# Designing a minibinder for a thrips MD-2-related protein

An aspartate sits on a loop of the MD-2-related lipid-recognition domain-containing protein from Thripinae, placing a negative charge beside a largely hydrophobic stretch of leucine, valine, isoleucine, tyrosine and proline. That surface was the target site for an 85-residue helical minibinder.

Target sequence: MTAFRFHSIALCVVLACVTYRCSAENATAATPFLSCAEKKDPISVRVGGCTSLPCQLPKGQTASMEVDFEVDQDVEQLDAVVTAYALGVVIDYPLDQKNACFSLTNAECPLDKYEEVTYRLALPVAKTYPSISLAVEIALKDKNKRSMMCYKLNLEVVDAA

Starting binder sequence: NEEESKEIKKEAFQLFLNIIANIDGDDEEKEEIKEAFEKFFKKLKGLEDDEKVKKIWKELIENLKNGDSAADVKELFLEMAKKAQ

In silico complex, binder last:
Amino acid sequence: MTAFRFHSIALCVVLACVTYRCSAENATAATPFLSCAEKKDPISVRVGGCTSLPCQLPKGQTASMEVDFEVDQDVEQLDAVVTAYALGVVIDYPLDQKNACFSLTNAECPLDKYEEVTYRLALPVAKTYPSISLAVEIALKDKNKRSMMCYKLNLEVVDAA
Amino acid sequence: NEEESKEIKKEAFQLFLNIIANIDGDDEEKEEIKEAFEKFFKKLKGLEDDEKVKKIWKELIENLKNGDSAADVKELFLEMAKKAQ
């Protein structure tokens, strides 16, 4: 009867994860985001500690966010592209992990159409950054440079409390 | 050495943003610097030689630490754009 006990344990673990996830969503409230022109919006964005724009990003800390999106076509790989708009200039921000497939919390590439996927992004905010307002655009792109989803955030780099 | 290249680029962007945020200059001078930066960056993105790109970024970082005037920073980006050809 070993297989029966194994299935019962696995079912309880799955149920507990779903209920805990629903209960834990109160710890990370949704963040308003801006649409990218002519590109697909995410389902929701959650930046830690941010419920209204601009999000305040303390220097020397890591800004973390999760983004839910729906896959609109089968895709083998997604790359993350972050563009910063600061002080009148456009900067392509180099991510430590450009391959977004390694940053999905609930799926693995390749992705199937209609999957609802969560992408996690961590942006270290260096102590040496100036205290400025900026905007960032975040996109997940396939191998043909098409955006699976794209969103913008208004941010403010602030001194640590 | 892909991780080293990313860190160099991050350092260069941080230095550039600090210079623009803090440099004494009128709006025209700051705009000229931004235009020179955009010209440099566009040329650099067109290069396919990753080691050349990395060397150019390292040289930029070193020179930015020495420049304080708007004119010096503008001239630096124009010189660096020539090296990116």

All structures and binding outcomes described here were computed, and none was measured in an experiment.

In the starting model, the binder's first helix reached from that aspartate, target Asp96, across a strand carrying Val89 and Ile91, to a loop containing Thr128, Tyr129 and Pro130. Its second helix met target Leu87, Val89 and Asp92. A script chose the substitutions, and each mutant was compared with the parent sequence, meaning the best design up to that point.

## F13I+Q14E

On the binder's first helix, Phe13 lay against target Ile91 and Pro94, while Gln14 hydrogen-bonded to target Thr128 and touched Tyr129. With isoleucine and glutamate in their places, the mutant came out ahead in the prediction.

Ile13 kept the contact with Ile91 but let go of Pro94. Glu14 preserved the hydrogen bond and rested against both Thr128 and Tyr129. Elsewhere, binder Glu3 no longer sat near the like charge of target Asp96, and binder Lys6 and Leu17 lost their packing against Leu95 and Ala86, respectively. A closer fit to the Thr128 loop may have helped, but neither substitution can be credited alone. Both were carried forward.

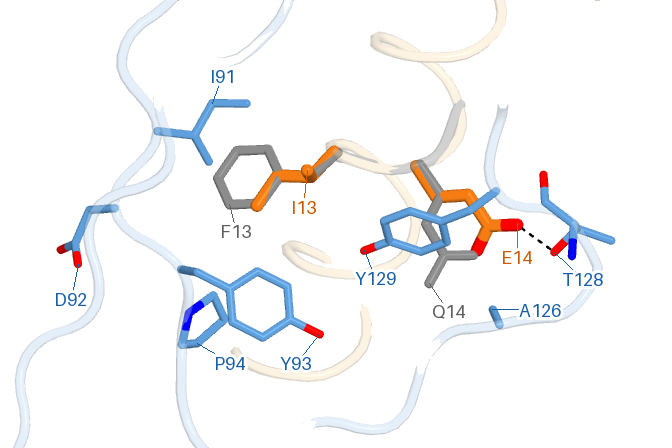
F13I+Q14E near target Ile91, Pro94, Thr128 and Tyr129, with old side chains in gray, new ones in orange and target residues in blue. The close-ups each come from a single predicted structure, whose polar contacts are dashed; the description keeps to bonds found in a majority of the models.

## K10R

Binder Lys10, also on the first helix, formed a salt bridge with target Asp96 and leaned on Tyr93 and Pro94. Predicted affinity rose when it became arginine.

Arg10 retained those contacts and added a hydrogen bond to the backbone of Pro94. Arginine's flat guanidinium group can donate hydrogen bonds in several directions, which probably let it engage the carboxylate and the backbone together. Binder Leu17 also reached target Tyr129, binder Phe41 reached Pro94, and binder Glu7 was no longer close to Asp96. K10R joined the parent sequence.

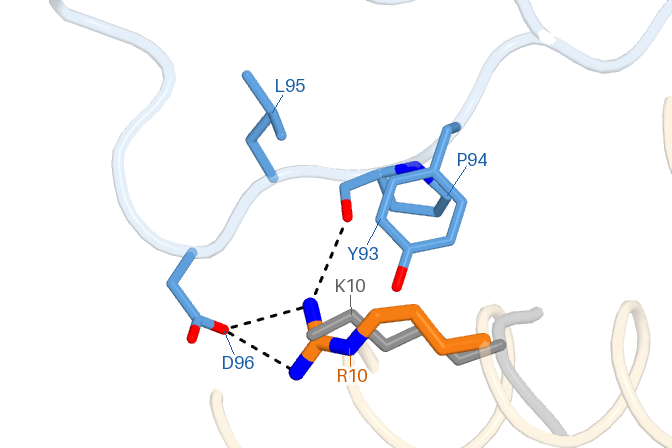
K10R beside target Tyr93, Pro94, Leu95 and Asp96.

## I20Q+K34I

Ile20 on the binder's first helix rested on target Leu87. From the second helix, Lys34 hydrogen-bonded to the backbone of that leucine and touched target Val89. The mutant with glutamine at 20 and isoleucine at 34 ranked far worse and was dropped.

It could not be placed reliably on the target, so there were no new contacts to read. The pair put a polar amide beside a hydrophobic side chain and removed the amine that bonded to the backbone. Either change could have undermined the fit around Leu87.

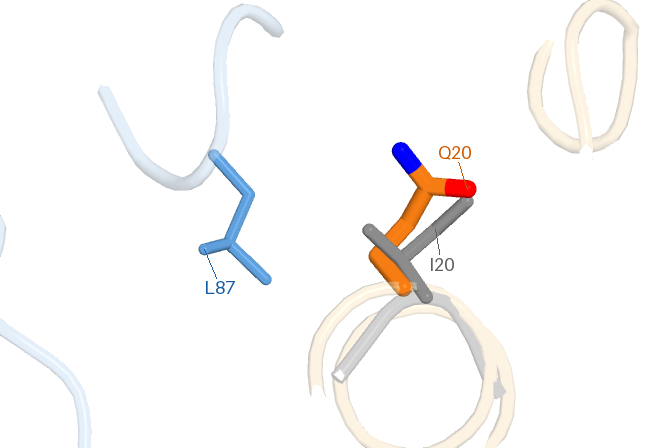
I20Q next to target Leu87.

## R10Y+I20T

Tyrosine replaced binder Arg10, the partner of target Tyr93, Pro94 and Asp96, and threonine replaced Ile20 opposite target Leu87. Predicted binding was sharply reduced, and the parent sequence stayed as it was.

No dependable arrangement of the complex emerged. Tyrosine cannot supply arginine's salt bridge, and threonine offers less hydrophobic surface than isoleucine, so the mutant may have suffered at both ends of the interface.

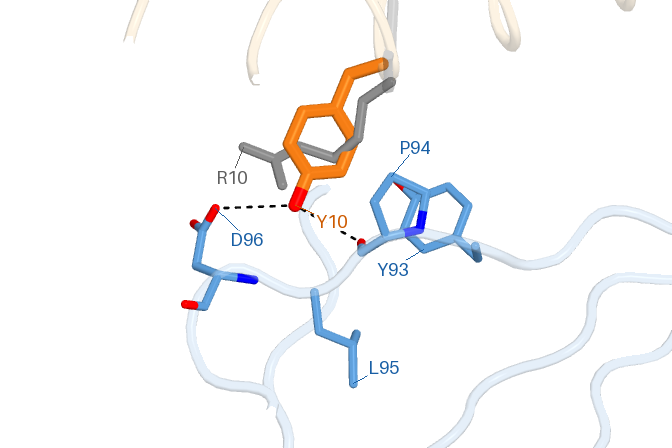
R10Y with target Tyr93, Pro94, Leu95 and Asp96.

## R10E+L17K

Binder Leu17 sat among target Leu87, Tyr129, Pro130 and Ile132, two helical turns from where Arg10 paired with Asp96. When Arg10 became glutamate and Leu17 became lysine, predicted affinity fell steeply.

The binder's position was left uncertain, but chemistry suggests two problems. Glutamate would face the like charge of Asp96, and lysine would have to shed water to enter a hydrophobic cluster with no countercharge. Neither substitution was kept.

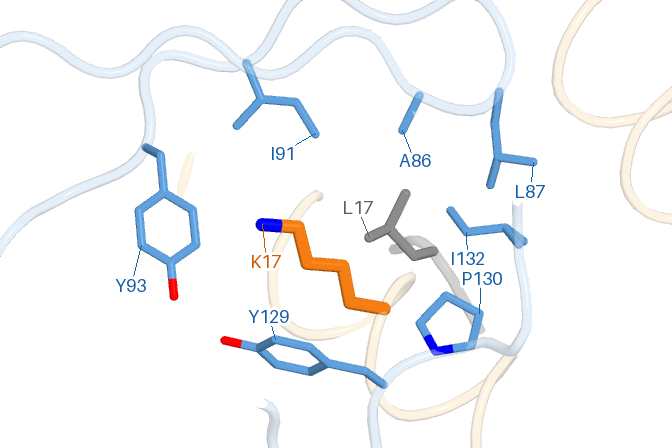
L17K among target residues including Leu87, Ile91, Tyr129, Pro130 and Ile132.

## R10Q+F16N

This mutant put glutamine in place of binder Arg10, opposite the Asp96 loop, and asparagine in place of Phe16, which covered target Val89 from the first helix. It came out far behind in the prediction and was discarded.

Again the modelled complex was too uncertain to interpret. Glutamine can form hydrogen bonds but lacks a positive charge, and asparagine is a small, polar stand-in for a phenyl ring. Because each replacement of Arg10 had come with the loss of a hydrophobic residue, the cost of losing the arginine itself remained unknown.

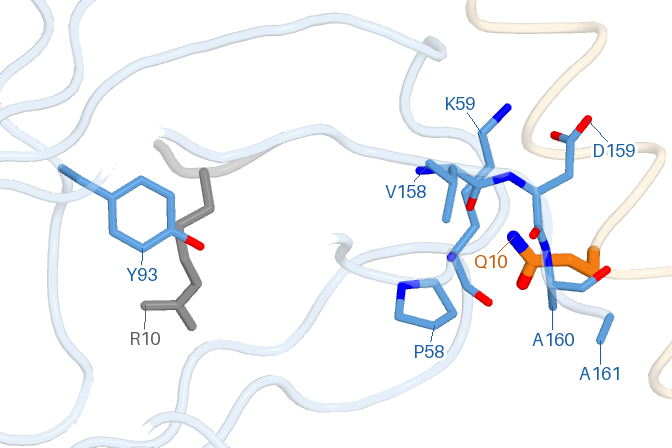
R10Q, with the mutant laid onto the parent's pose, shown with target residues including Pro58, Lys59, Tyr93 and Asp159.

## N18I

Asn18, on the binder's first helix, hydrogen-bonded to the backbone of target Thr128 and touched Pro130. With isoleucine there, the binder was predicted to bind more weakly.

Ile18 lay against Thr128, but the hydrogen bond and the Pro130 contact were gone. Binder Leu17 and Phe41 also lost touch with target Tyr129 and Pro94, respectively, although binder Lys6 gained a hydrogen bond to the backbone of Leu95. A hydrocarbon side chain apparently could not make up for an amide matched to the target's backbone. Asn18 stayed.

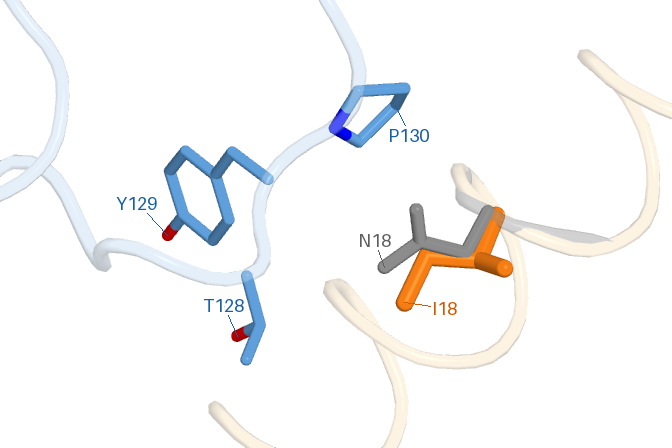
N18I beside target Thr128, Tyr129 and Pro130.

## L17M

Methionine, a hydrophobic residue of similar size, replaced binder Leu17 amid target Leu87, Tyr129, Pro130 and Ile132. The mutant ranked far worse.

Met17 still met Leu87, Tyr129 and Pro130, and it traded Ile132 for Ala86. So modest a shift does not readily explain so large a drop. Branched leucine may fill the space better than methionine, whose flexible chain also costs more to hold still. The parent sequence kept its leucine.

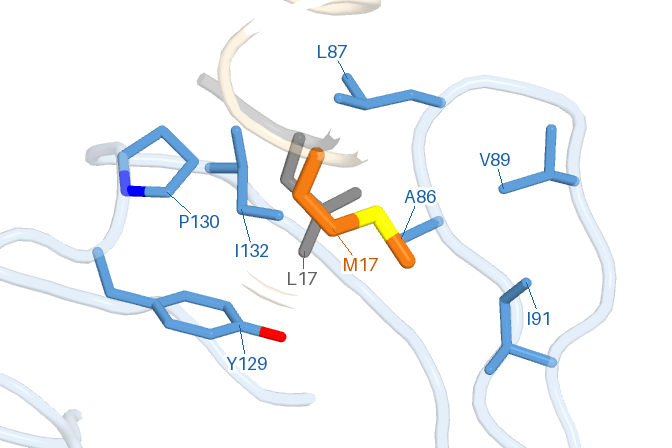
L17M with target residues including Ala86, Leu87, Tyr129, Pro130 and Ile132.

## K6R+K34R

Two binder lysines became arginines. Lys6, early in the first helix, had hydrogen-bonded to the backbone of target Asp96, while Lys34 had bonded to the backbone of Leu87 and touched Val89. Predicted binding was improved.

Arg6 lay against Asp96 and formed a salt bridge in place of the backbone hydrogen bond. Arg34 kept the lysine's interactions and also settled against target Leu87 and Gly88. Added charge pairing at one end and broader packing at the other are both plausible reasons, and their shares could not be separated. Both substitutions entered the parent sequence.

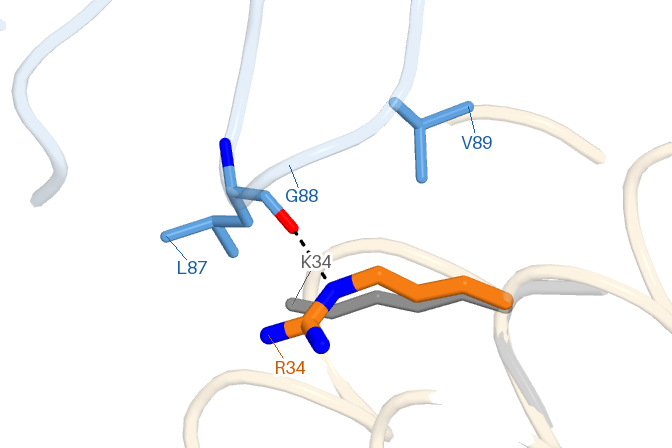
K34R alongside target Leu87, Gly88 and Val89.

## A21D+E28K

Ala21 on the binder's first helix only grazed target Leu87, Pro130 and Ile132, and Glu28 on the second had no persistent contact with the target. Changing them to aspartate and lysine caused a large fall in predicted affinity.

Asp21 brushed the same residues and Lys28 found no regular partner, so the contacts gave no clear explanation. A carboxylate may be costly so near a hydrophobic patch, or the charge reversal at 28 may have disturbed the binder itself. The pair was set aside.

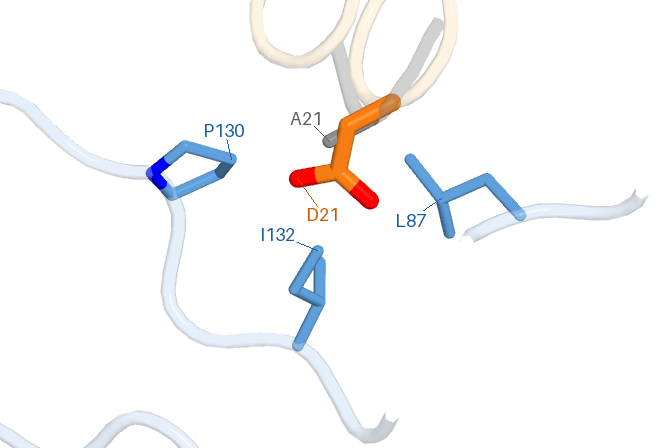
A21D near target Leu87, Pro130 and Ile132.

## I20M+E29N

Binder Ile20, the neighbor of target Leu87, became methionine, and Glu29, a second-helix residue with no lasting target contact, became asparagine. This mutant came out behind in the prediction and was not kept.

Met20 still touched Leu87, and Asn29 remained outside the interface. Farther away, binder Arg10 lost its packing against target Tyr93 and Pro94, while binder Arg6 and Lys9 reached Pro94 and Phe37 reached Val89. The longer methionine may have nudged the binder into a less favorable position, though an effect of Asn29 cannot be excluded.

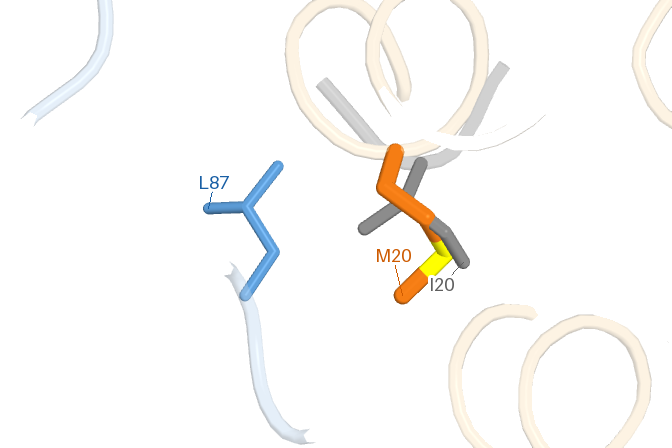
I20M next to target Leu87.

## N18G+E38R

Glycine replaced binder Asn18, which engaged the target's Thr128 backbone and Pro130, and arginine replaced Glu38, which leaned on target Val89 from the second helix. The mutant was predicted to bind much more weakly.

Gly18 had no hydrogen bond to Thr128 and only skimmed Pro130. Arg38 exchanged the Val89 contact for a hydrogen bond to the backbone of target Gly88. Among other shifts, binder Ile13 lost Tyr93, and Leu17 traded Ile132 for Ile91. Glycine both removes the amide and tends to destabilize helices, making it a reasonable suspect, but this pair alone could not assign the blame. Neither change was retained.

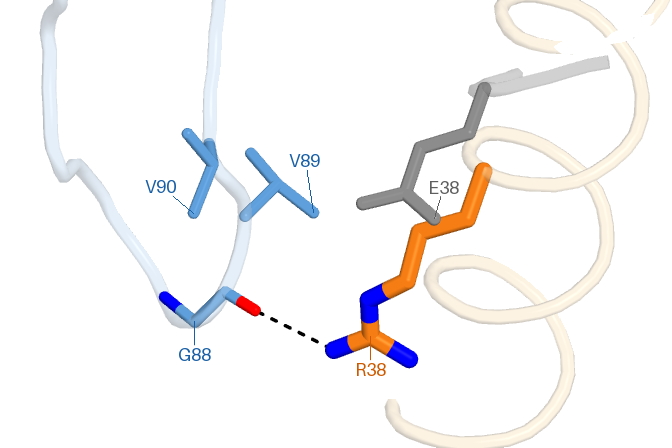
E38R beside target Gly88, Val89 and Val90.

## E3A

Glu3, near the start of the binder's first helix, made no consistent target contact in the parent sequence. Replacing it with alanine left predicted binding essentially unchanged.

Ala3 did not engage the target either. Glu3 had been near Asp96 in the starting model, but that proximity disappeared with F13I+Q14E, so there was probably little repulsion left to relieve. The substitution was not carried forward.

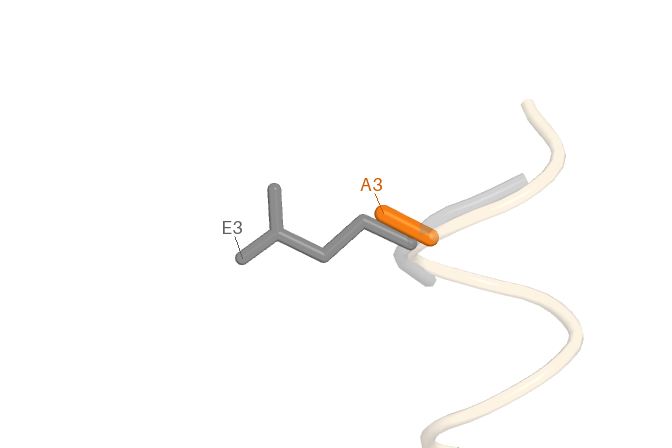
E3A on the binder, with no target residue near enough to be drawn.

## N18G

Here glycine alone replaced binder Asn18, the partner of target Thr128 and Pro130. Predicted affinity fell a long way, and the parent sequence was retained.

The mutant had no trustworthy placement on the target. N18G was therefore sufficient for a large predicted loss without E38R. Isoleucine and glycine both lack the amide that bonded to Thr128, which may explain why both ranked worse. Glycine's greater cost plausibly came from also giving up side-chain packing and helix stability.

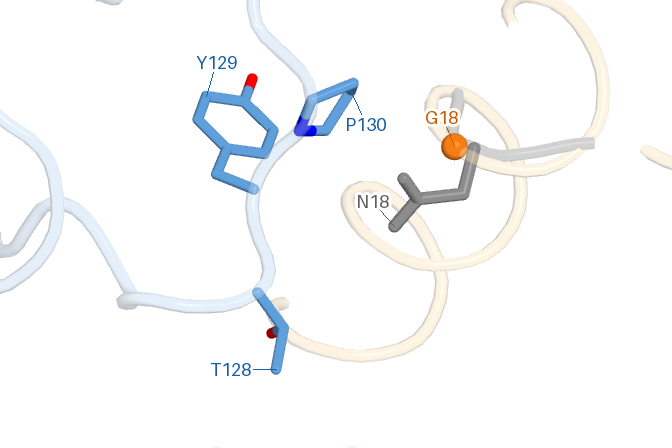
N18G with target Thr128, Tyr129 and Pro130.

## A21D+E38R

Aspartate replaced binder Ala21 at the fringe of target Leu87, Pro130 and Ile132, and arginine replaced binder Glu38 beside Val89. The combination ranked far worse and was dropped.

The prediction did not settle on a reliable complex. Both mutants containing A21D had fared poorly, consistent with a penalty for charge beside the hydrophobic patch. However, so had both containing E38R, and neither substitution was tested alone.

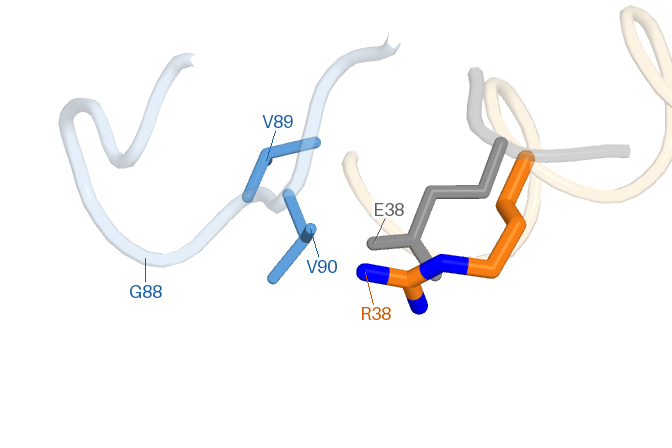
E38R, with the mutant laid onto the parent's pose, near target Gly88, Val89 and Val90.

## K6R+K10R+F13I+Q14E+K34R

The best design overall was the parent sequence established by K6R+K34R, which also carried F13I+Q14E and K10R. It ranked far better than the starting binder, and its interface was predicted with confidence.

Final binder sequence: NEEESREIKREAIELFLNIIANIDGDDEEKEEIREAFEKFFKKLKGLEDDEKVKKIWKELIENLKNGDSAADVKELFLEMAKKAQ

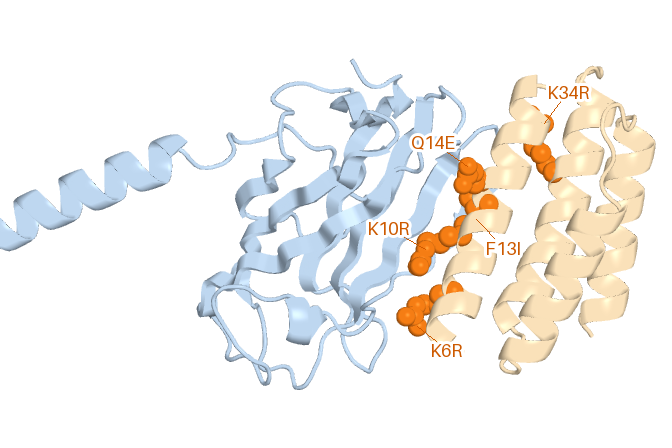
The whole final complex, with the target in pale blue, the binder in pale orange and side chains that differ from the start as orange spheres.

## What this target wants from a binder

The predictions favored a hydrophobic center on the binder's first helix. Leu17 fitted among target Leu87, Tyr129, Pro130 and Ile132, where even methionine was a poor replacement. Around it, Ile13 covered target Ile91 and Tyr93, Phe16 covered Val89, and Ile20 met Leu87. From the second helix, Phe41 rested on target Pro94 and Glu38 on Val89.

Around that center, they favored polar side chains with specific partners. Arginines at binder positions 6 and 10 paired with target Asp96, Lys45 paired with Asp92, and Arg34 bonded to the Leu87 backbone. Arginine's advantage over lysine was isolated only at position 10. At the target's Thr128 loop, binder Glu14 and Asn18 supplied hydrogen bonds, and asparagine outranked both isoleucine and glycine at 18.

The clearest things to avoid were reshaping Leu17 and removing the amide of Asn18. On the less direct evidence of paired substitutions, the predictions also disfavored losing the positive charge at 10 or 34, placing polar side chains at 16, 17 or 20, and introducing methionine at 20, aspartate at 21 or arginine at 38.